A tyrosine near the N terminus stood out in the binding site on translation initiation factor 2 subunit beta from Methanococcus vannielii, lying against two helices of a 94-residue minibinder and the loop between them. Nothing was measured experimentally; all structures and binding outcomes were computed.

Target sequence: MVDYFDYKELLKRARSQLPEVVFSDVRFEIPSADSFVEGNRTIIKNFKDIAKFMERDTHEFAKFVMKELGTAGDMEGNRLILQGKFGWRMVNEKIQNYVNEYVLCPECGKPDTKIIKEGRIHFLKCTACGAMKPLKSL

Starting binder sequence: GHHNSPAARQERRVRLLERLLGFARNPDRFERFMDTLIAYAKELSPLLFESFRRLRRAVRKGRLTRSEASLVLVVVADDSPVARRIIERAIAAQ

A model of the two together, with the target as the first chain:
């Protein structure tokens, strides 16, 4: 007997069975970072995919994560390779910090934002509500 | 009866989803909930134990979001009284 959940079918059923009003409250959610420790390094296998999902520059996103963890690292293909041993929970917490500070609009809460530079200052510009907020220098 | 009416089943689905989405807001809280869920399933149903472990892995690997995993759990709870009891116990343990 096959005892694995068929996610595609189950999600299709969930969406057909639940009232539409419940889906209007679903918040923006990024995929989890697939991270693991290998020796004295931490590998985030899907790092570039997460950056693409957020429509953010992978290099700048990596700089933030490295700064938050107090470490150095390099991109290798889709992966971010970090010096040091960082658990899955800590990695994902730091990524959520990036989302909260550099992706979500502080006024309307929507992820429809981009980072623009005017002069020497970077701004978070919301394309949904038009808000602009100055950002700390990366 | 009243407990099995379409309206009662729908109310149960919505309430369960709301509780699960509360955990989904935070990756650490969701992970702790999933660990508890898997621990309870281990004692009661080998099939659900493996299925919940695979669901946790799918979330960890970024193949599903925590919200999508919550939707999966709502449907599973609707299909299986055993799964529903395990899920509700894990929620209560938080």
């Amino acid at each position: 007997m096959v005892d694995y959940f068929d996610y595609k079918e189950l999600l299709k059923r969930a969406r057909s069975q639940l009232p539409e009003v419940v889906f209007s409250d679903v918040r923006f959610e990024i995929p989890s970072a697939d991270s693991f420790v290998e020796g004295n390094r931490t590998i985030i296998k899907n790092f570039k995919d997460i950056a693409k999902f957020m429509e953010r520059d992978t290099h700048e996103f990596a700089k933030f994560v490295m700064k938050e963890l107090g470490t150095a690292g390099d991109m290798e293909g889709n992966r971010l390779i970090l010096q040091g041993k960082f658990g899955w929970r800590m990695v994902n917490e730091k990524i959520q910090n990036y989302v909260n500070e550099y992706v979500l609009c502080p006024e309307c809460g929507k992820p429809d934002t981009k980072i623009i530079k005017e002069g020497r200052i970077h701004f978070l510009k919301c394309t949904a509500c038009g808000a602009m907020k100055p950002l700390k220098s990366l | 009866g009243h407990h099995n009416s379409p309206a009662a089943r729908q109310e149960r689905r919505v309430r369960l989803l709301e509780r699960l989405l509360g955990f989904a807001r935070n990756p650490d809280r969701f992970e702790r909930f999933m660990d508890t869920l898997i621990a309870y399933a281990k004692e009661l149903s080998p099939l659900l134990f493996e299925s919940f472990r695979r669901l946790r892995r799918a979330v960890r690997k970024g193949r599903l979001t925590r919200s999508e995993a919550s939707l999966v759990l709502v449907v599973v709870a609707d299909d299986s009284p055993v799964a529903r009891r395990i899920i509700e116990r894990a929620i209560a343990a938080q």

That tyrosine, target Y7, met binder L55, A58, L64 and V72. Binder helix 3 also ran past target Y4 and F5, while helix 4 covered target L10, L11 and A14. Helix 1 lay against target Q17 to V22, and helix 2 faced target W88 and R89. Each variant was built on and compared with the reference, meaning the best design up to that point, initially the starting binder. All swaps refer to the binder.

L48->H with K61->N, both in helix 3, produced looser predicted binding than the reference. N61 still touched target D34 but lacked the lysine's salt bridge to it, and position 48 made no consistent contact before or after. The lost charge pair or a polar residue in place of leucine may have been responsible.

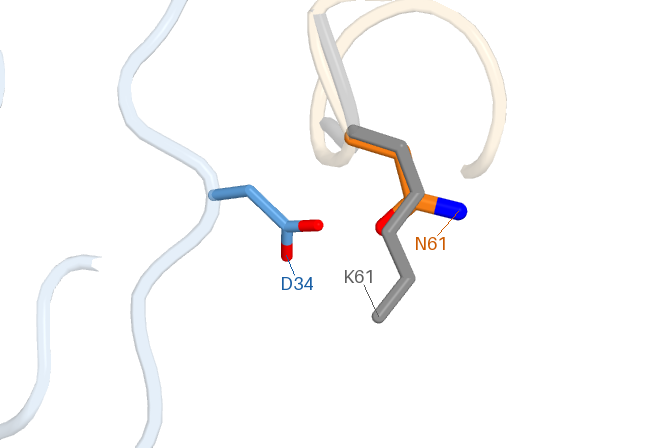
Binder swap K61->N beside target D34, with the old side chain in gray, the new one in orange and the target in blue. Throughout, dashed lines are the polar contacts of just the one model drawn; the text counts only contacts that most of the models share.

With A58->K and K61->E in helix 3, engagement with the target was predicted to be preserved, and the reference was retained. K58 lay against target Y7 as the alanine had. E61 stayed beside target D34 without a salt bridge, which suggested that this charge pair was not essential.

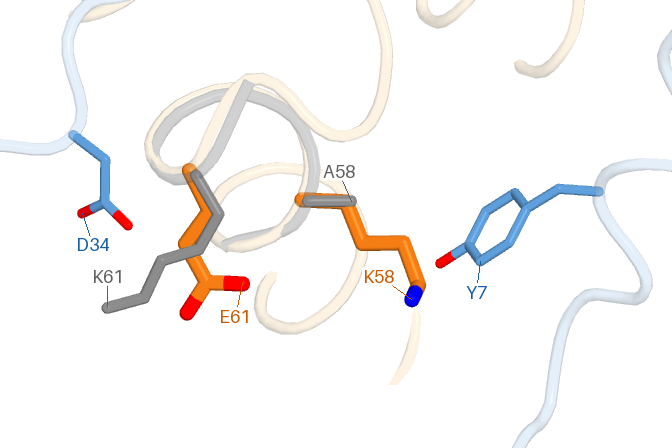
Binder swaps K61->E and A58->K with target Y7 and D34.

Computationally, the binder carrying L55->M and R66->N bound comparably to the reference, and neither swap was kept. In helix 3, the flexible M55 maintained contact with target Y7 and also reached F5. In helix 4, N66 gave up the arginine's packing and salt bridge with target E29 but held the backbone hydrogen bond, which needs no charged side chain.

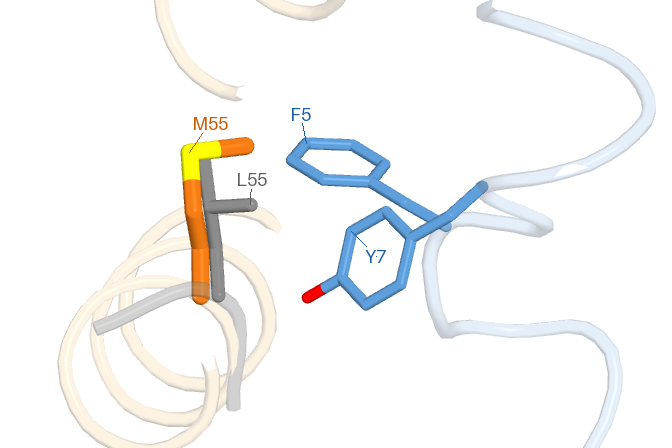
Binder swap L55->M with target F5 and Y7.

The model suggested that R54->L with D79->W greatly hindered recognition of the target, and the pair was discarded. In the reference, R54 of helix 3 hydrogen-bonded to target Y4, and D79 of helix 4 formed a salt bridge with target R13. Neither replacement offered the same chemistry, a plausible cause, but the variant could not be placed reliably enough to assign new contacts.

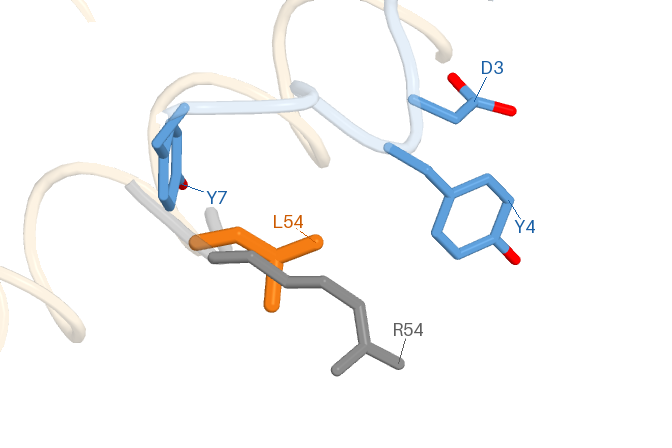
Binder swap R54->L with target D3, Y4 and Y7.

S51->A with A58->R in helix 3 gave looser modelled binding than the reference and was not carried forward. A51 lost the serine's hydrogen bond to the backbone of target D3 and rested against Y4 and F5. R58 still met target Y7, but the backbone hydrogen bonds from binder R54 and L55 to that tyrosine disappeared. Alanine may have buried too little surface to repay the lost polar contact, although its effect was not isolated.

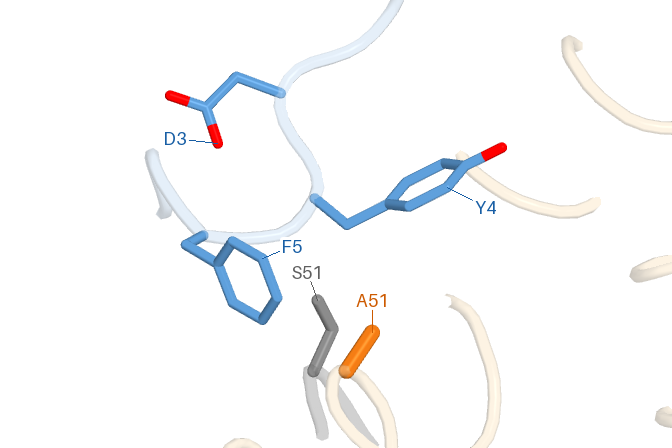
Binder swap S51->A with target D3, Y4 and F5.

When the binder took on L17->T and T65->S, its predicted engagement was preserved, leaving the reference in place. T17 in helix 1 kept contact with target V22 and added L18, while S65, in the loop before helix 4, still touched target E29. Both positions appeared to tolerate a smaller side chain.

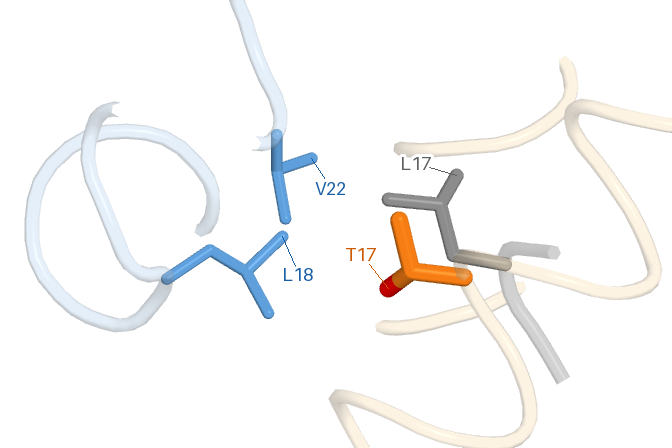
Binder swap L17->T with target L18 and V22.

The binder carrying Q10->L and L64->Y was computed to bind less favorably than the reference and was set aside. Q10 in helix 1 had hydrogen-bonded to the backbone of target Q17, which a leucine side chain cannot do. Loop residue L64 had rested on target Y7, where a tyrosine might have been too bulky. The variant's pose was too uncertain to confirm either explanation.

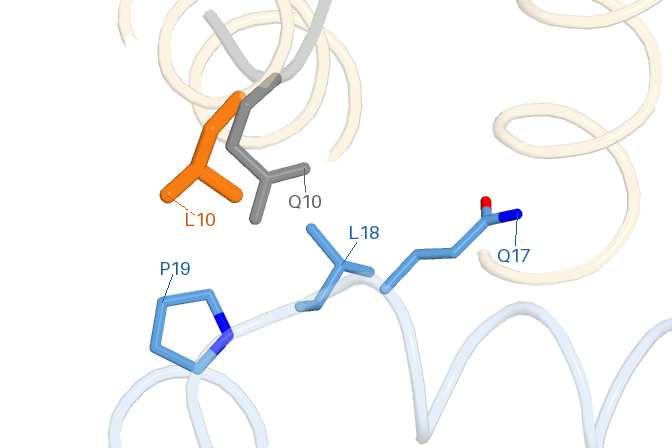
Binder swap Q10->L with target Q17, L18 and P19.

According to the model, F52->I with G62->H hindered recognition, so the reference stood. F52 in helix 3 had contacted target F5, and G62 in the following loop had only grazed target P31, S32 and N46. Losing an aromatic ring or glycine's backbone freedom could have been costly, but no dependable structure emerged to show this.

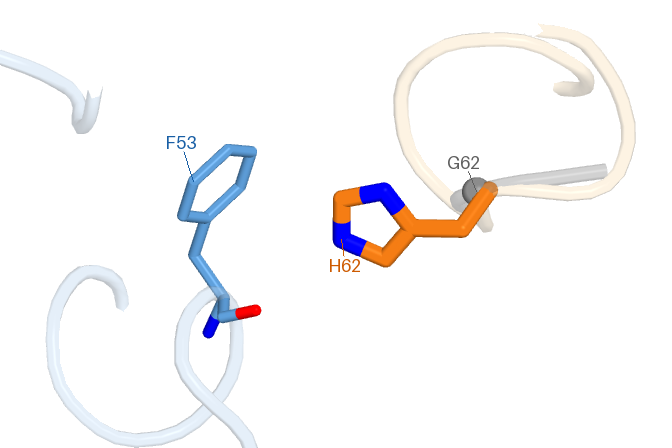
Binder swap G62->H with target F53, the old binder superimposed on the new pose.

R13->M with S51->M produced slightly tighter predicted binding, and this variant became the reference. M13 in helix 1 kept contact with target Q17 but not L18. M51 in helix 3 exchanged the hydrogen bond to target D3 for packing against both Y4 and F5. Alanine had reached the same rings, so the longer methionine may have covered them more fully, though the small gain could not be assigned to either swap.

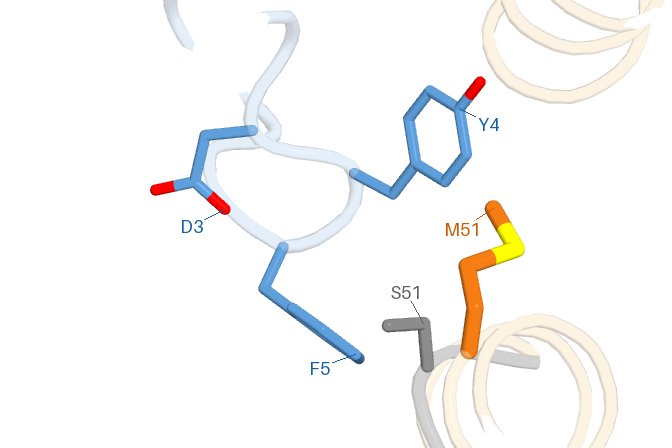
Binder swap S51->M with target D3, Y4 and F5.

With E50->Y and L55->W in helix 3, engagement was expected to be impaired, and both were dropped. Y50 only brushed target F5, which the glutamate had lain against. W55 contacted target L10 in place of Y7, and binder E31 lost its contacts with target W88 and R89. The indole may have been too large for the space beside Y7.

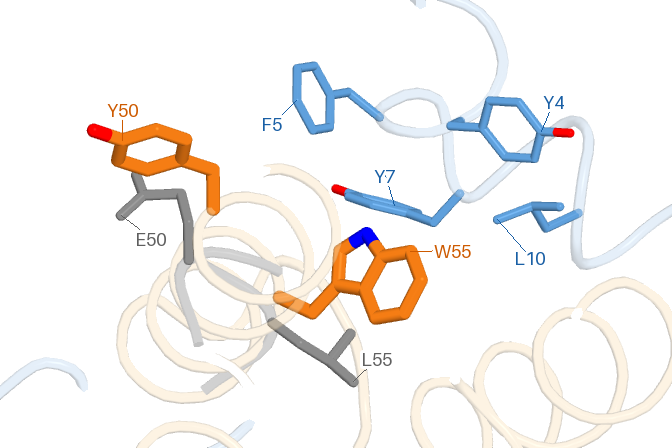
Binder swaps L55->W and E50->Y with target Y4, F5, Y7 and L10.

Computationally, the binder carrying R53->K and K61->E in helix 3 bound unfavorably compared with the reference, which was retained. Neither new residue made a lasting target contact. In this reference K61 had already lacked its salt bridge and merely sat near the like-charged target K45, so the local contacts did not explain the decline. Elsewhere, binder V59 lost its backbone hydrogen bond to target S32.

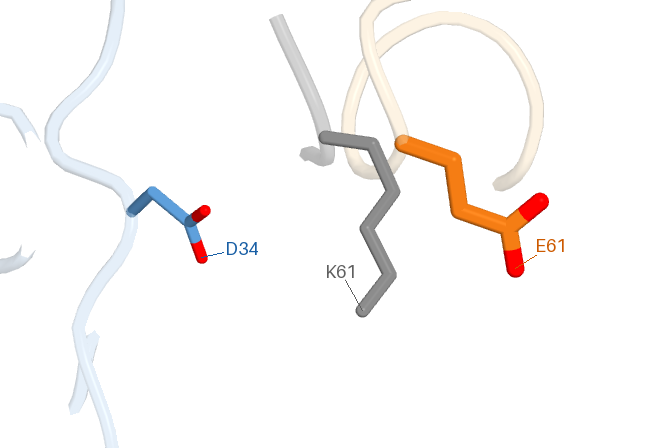
Binder swap K61->E with target D34.

The model suggested that S67->Y with V75->F, both in helix 4, had little effect on recognition, and neither was adopted. F75 extended beyond the valine's partners, target R13 and A14, to reach V2, L10 and Q17. Y67 kept the backbone hydrogen bond to target E29 but lost the serine's additional hydrogen bond to it and the contact with target V26. Gains and losses may have cancelled.

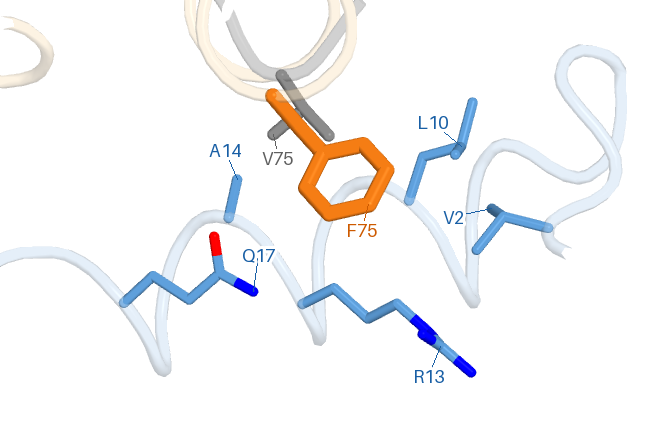
Binder swap V75->F with target V2, L10, R13, A14 and Q17.

L44->N with V72->I produced tighter computed binding, and both passed into the new reference. Position 44 in helix 2 had no regular partner on the target in either form. I72 in helix 4 met target Y7, L10 and L11, just as valine had. Its extra carbon may have filled this hydrophobic patch more snugly, but an indirect contribution from N44 could not be excluded.

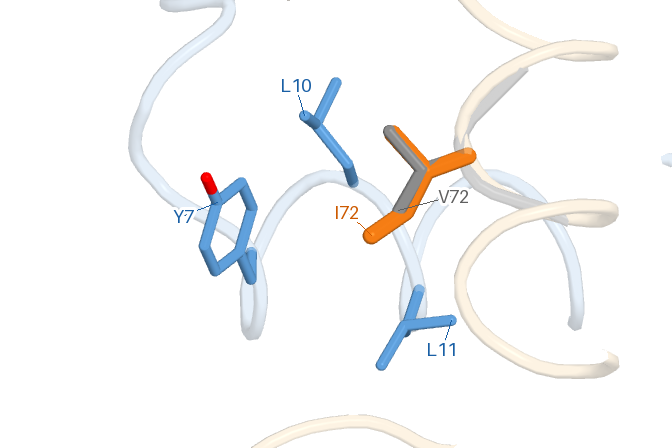
Binder swap V72->I with target Y7, L10 and L11.

When the binder took on Q10->R and P27->L, modelled engagement was preserved and the reference did not change. R10 in helix 1 stayed against target P19 but lost the hydrogen bond to the backbone of Q17. In helix 2, position 27 switched from target N92 and Q96 to W88 and R89. Either both swaps were close to neutral or one offset the other.

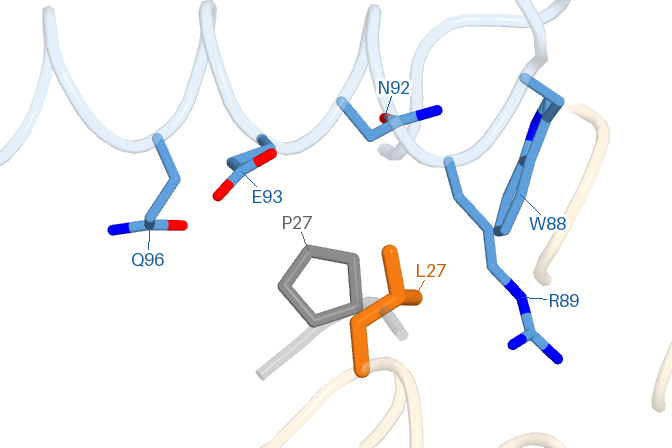
Binder swap P27->L with target W88, R89, N92, E93 and Q96.

The binder carrying L55->V and T65->Q was predicted to bind less favorably than the reference and was not kept. V55 in helix 3 retained its packing and backbone hydrogen bond with target Y7, and loop residue Q65 still met target E29, leaving no clear local cause. Farther away, binder E31 parted from target W88 and R89. Valine, being shorter and less suited to helices than leucine, may have altered how the binder sat.

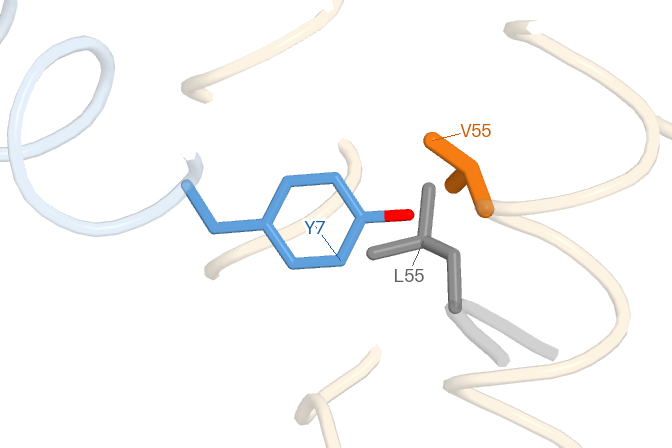
Binder swap L55->V with target Y7.

In the model, T36->L with M51->F left recognition essentially unaffected, and the reference stood. Position 36 in helix 2 formed no persistent target contact either way. F51 in helix 3 lay against target Y4 and F5 as methionine had, consistent with those rings accepting either large nonpolar side chain.

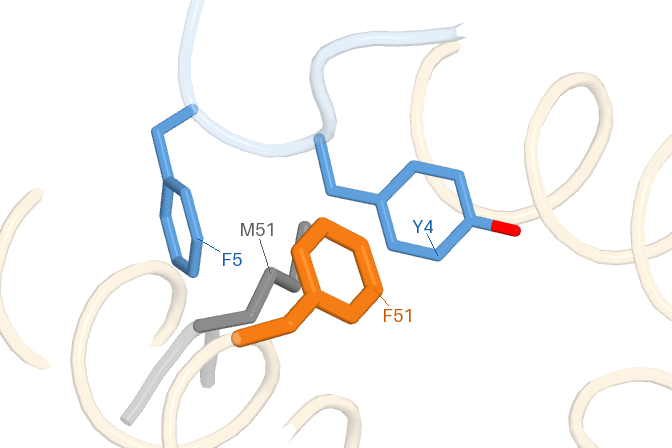
Binder swap M51->F with target Y4 and F5.

P27->L with V82->E gave tighter predicted binding, and the variant became the reference. L27 in helix 2 again left target N92 and Q96 for W88 and R89, whose indole ring and aliphatic stem can both accommodate a leucine. Position 82 in helix 5 had no stable target contact before or after. Binder Q10 was intact this time, which might explain the difference from the earlier L27 variant, although E82 could also have helped indirectly.

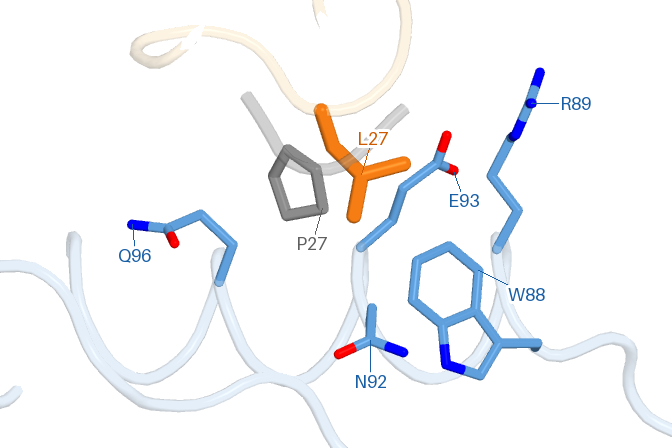
Binder swap P27->L shown with target W88, R89, N92, E93 and Q96.

With V14->T and L27->P, engagement was predicted to be severely impaired, and the reference was retained. The polar T14 in helix 1 only skimmed target P19 and V22, where valine had packed, and binder Q10 lost its hydrogen bond to target Q17. P27 returned from target W88 and R89 to N92 and Q96. Weakening two separate hydrophobic contacts plausibly accounted for the large loss, with the share of each unknown.

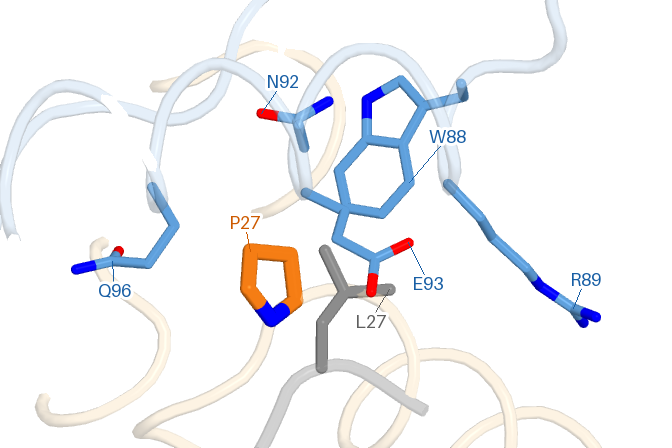
Binder swap L27->P with target W88, R89, N92, E93 and Q96.

The best design overall carried R13->M, P27->L, L44->N, S51->M, V72->I and V82->E. It was predicted to bind far better than the starting binder, and its interface was modelled with confidence.

Final binder sequence: GHHNSPAARQERMVRLLERLLGFARNLDRFERFMDTLIAYAKENSPLLFEMFRRLRRAVRKGRLTRSEASLILVVVADDSPEARRIIERAIAAQ

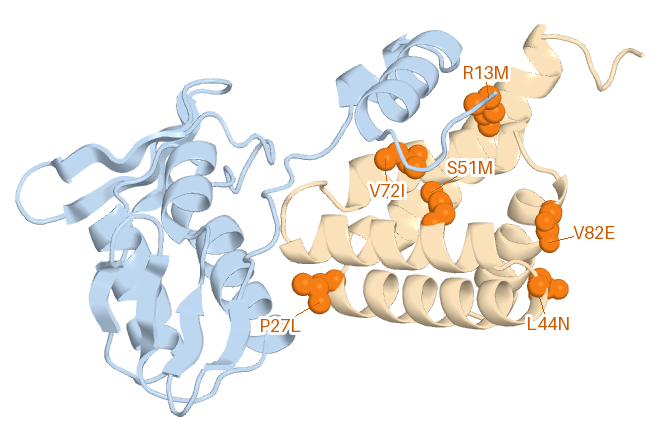
The whole final complex, with the target in pale blue, the binder in pale orange and the side chains that differ from the start as orange spheres.

Taken together, the predictions favored well-fitted nonpolar side chains over the target's N-terminal region, although paired swaps made each positional preference an inference. Binder L55, A58, L64 and I72 surrounded target Y7, and L71 and V75 continued the packing over target L11 and A14. Methionine or phenylalanine suited binder position 51, against target Y4 and F5. On the flanks, the favored arrangement placed valine at position 14 against target P19 and V22, and leucine at position 27 against target W88 and R89.

The favored design also kept polar links, from binder Q10 to the backbone of target Q17, from R66 and S67 to target E29, and from D28 to target R89. The salt bridges made by binder K61 and R66 appeared less important, since each could be lost in a variant with comparable predicted binding.

The predictions argued against replacing binder R54 and D79 together with hydrophobic residues, and against pairing a polar residue at 14 with proline at 27. Variants that altered G62 or L64 in the binder loop also fared worse, for uncertain reasons. At binder position 55, beside target Y7, they favored leucine or methionine over the shorter valine or the bulkier tryptophan.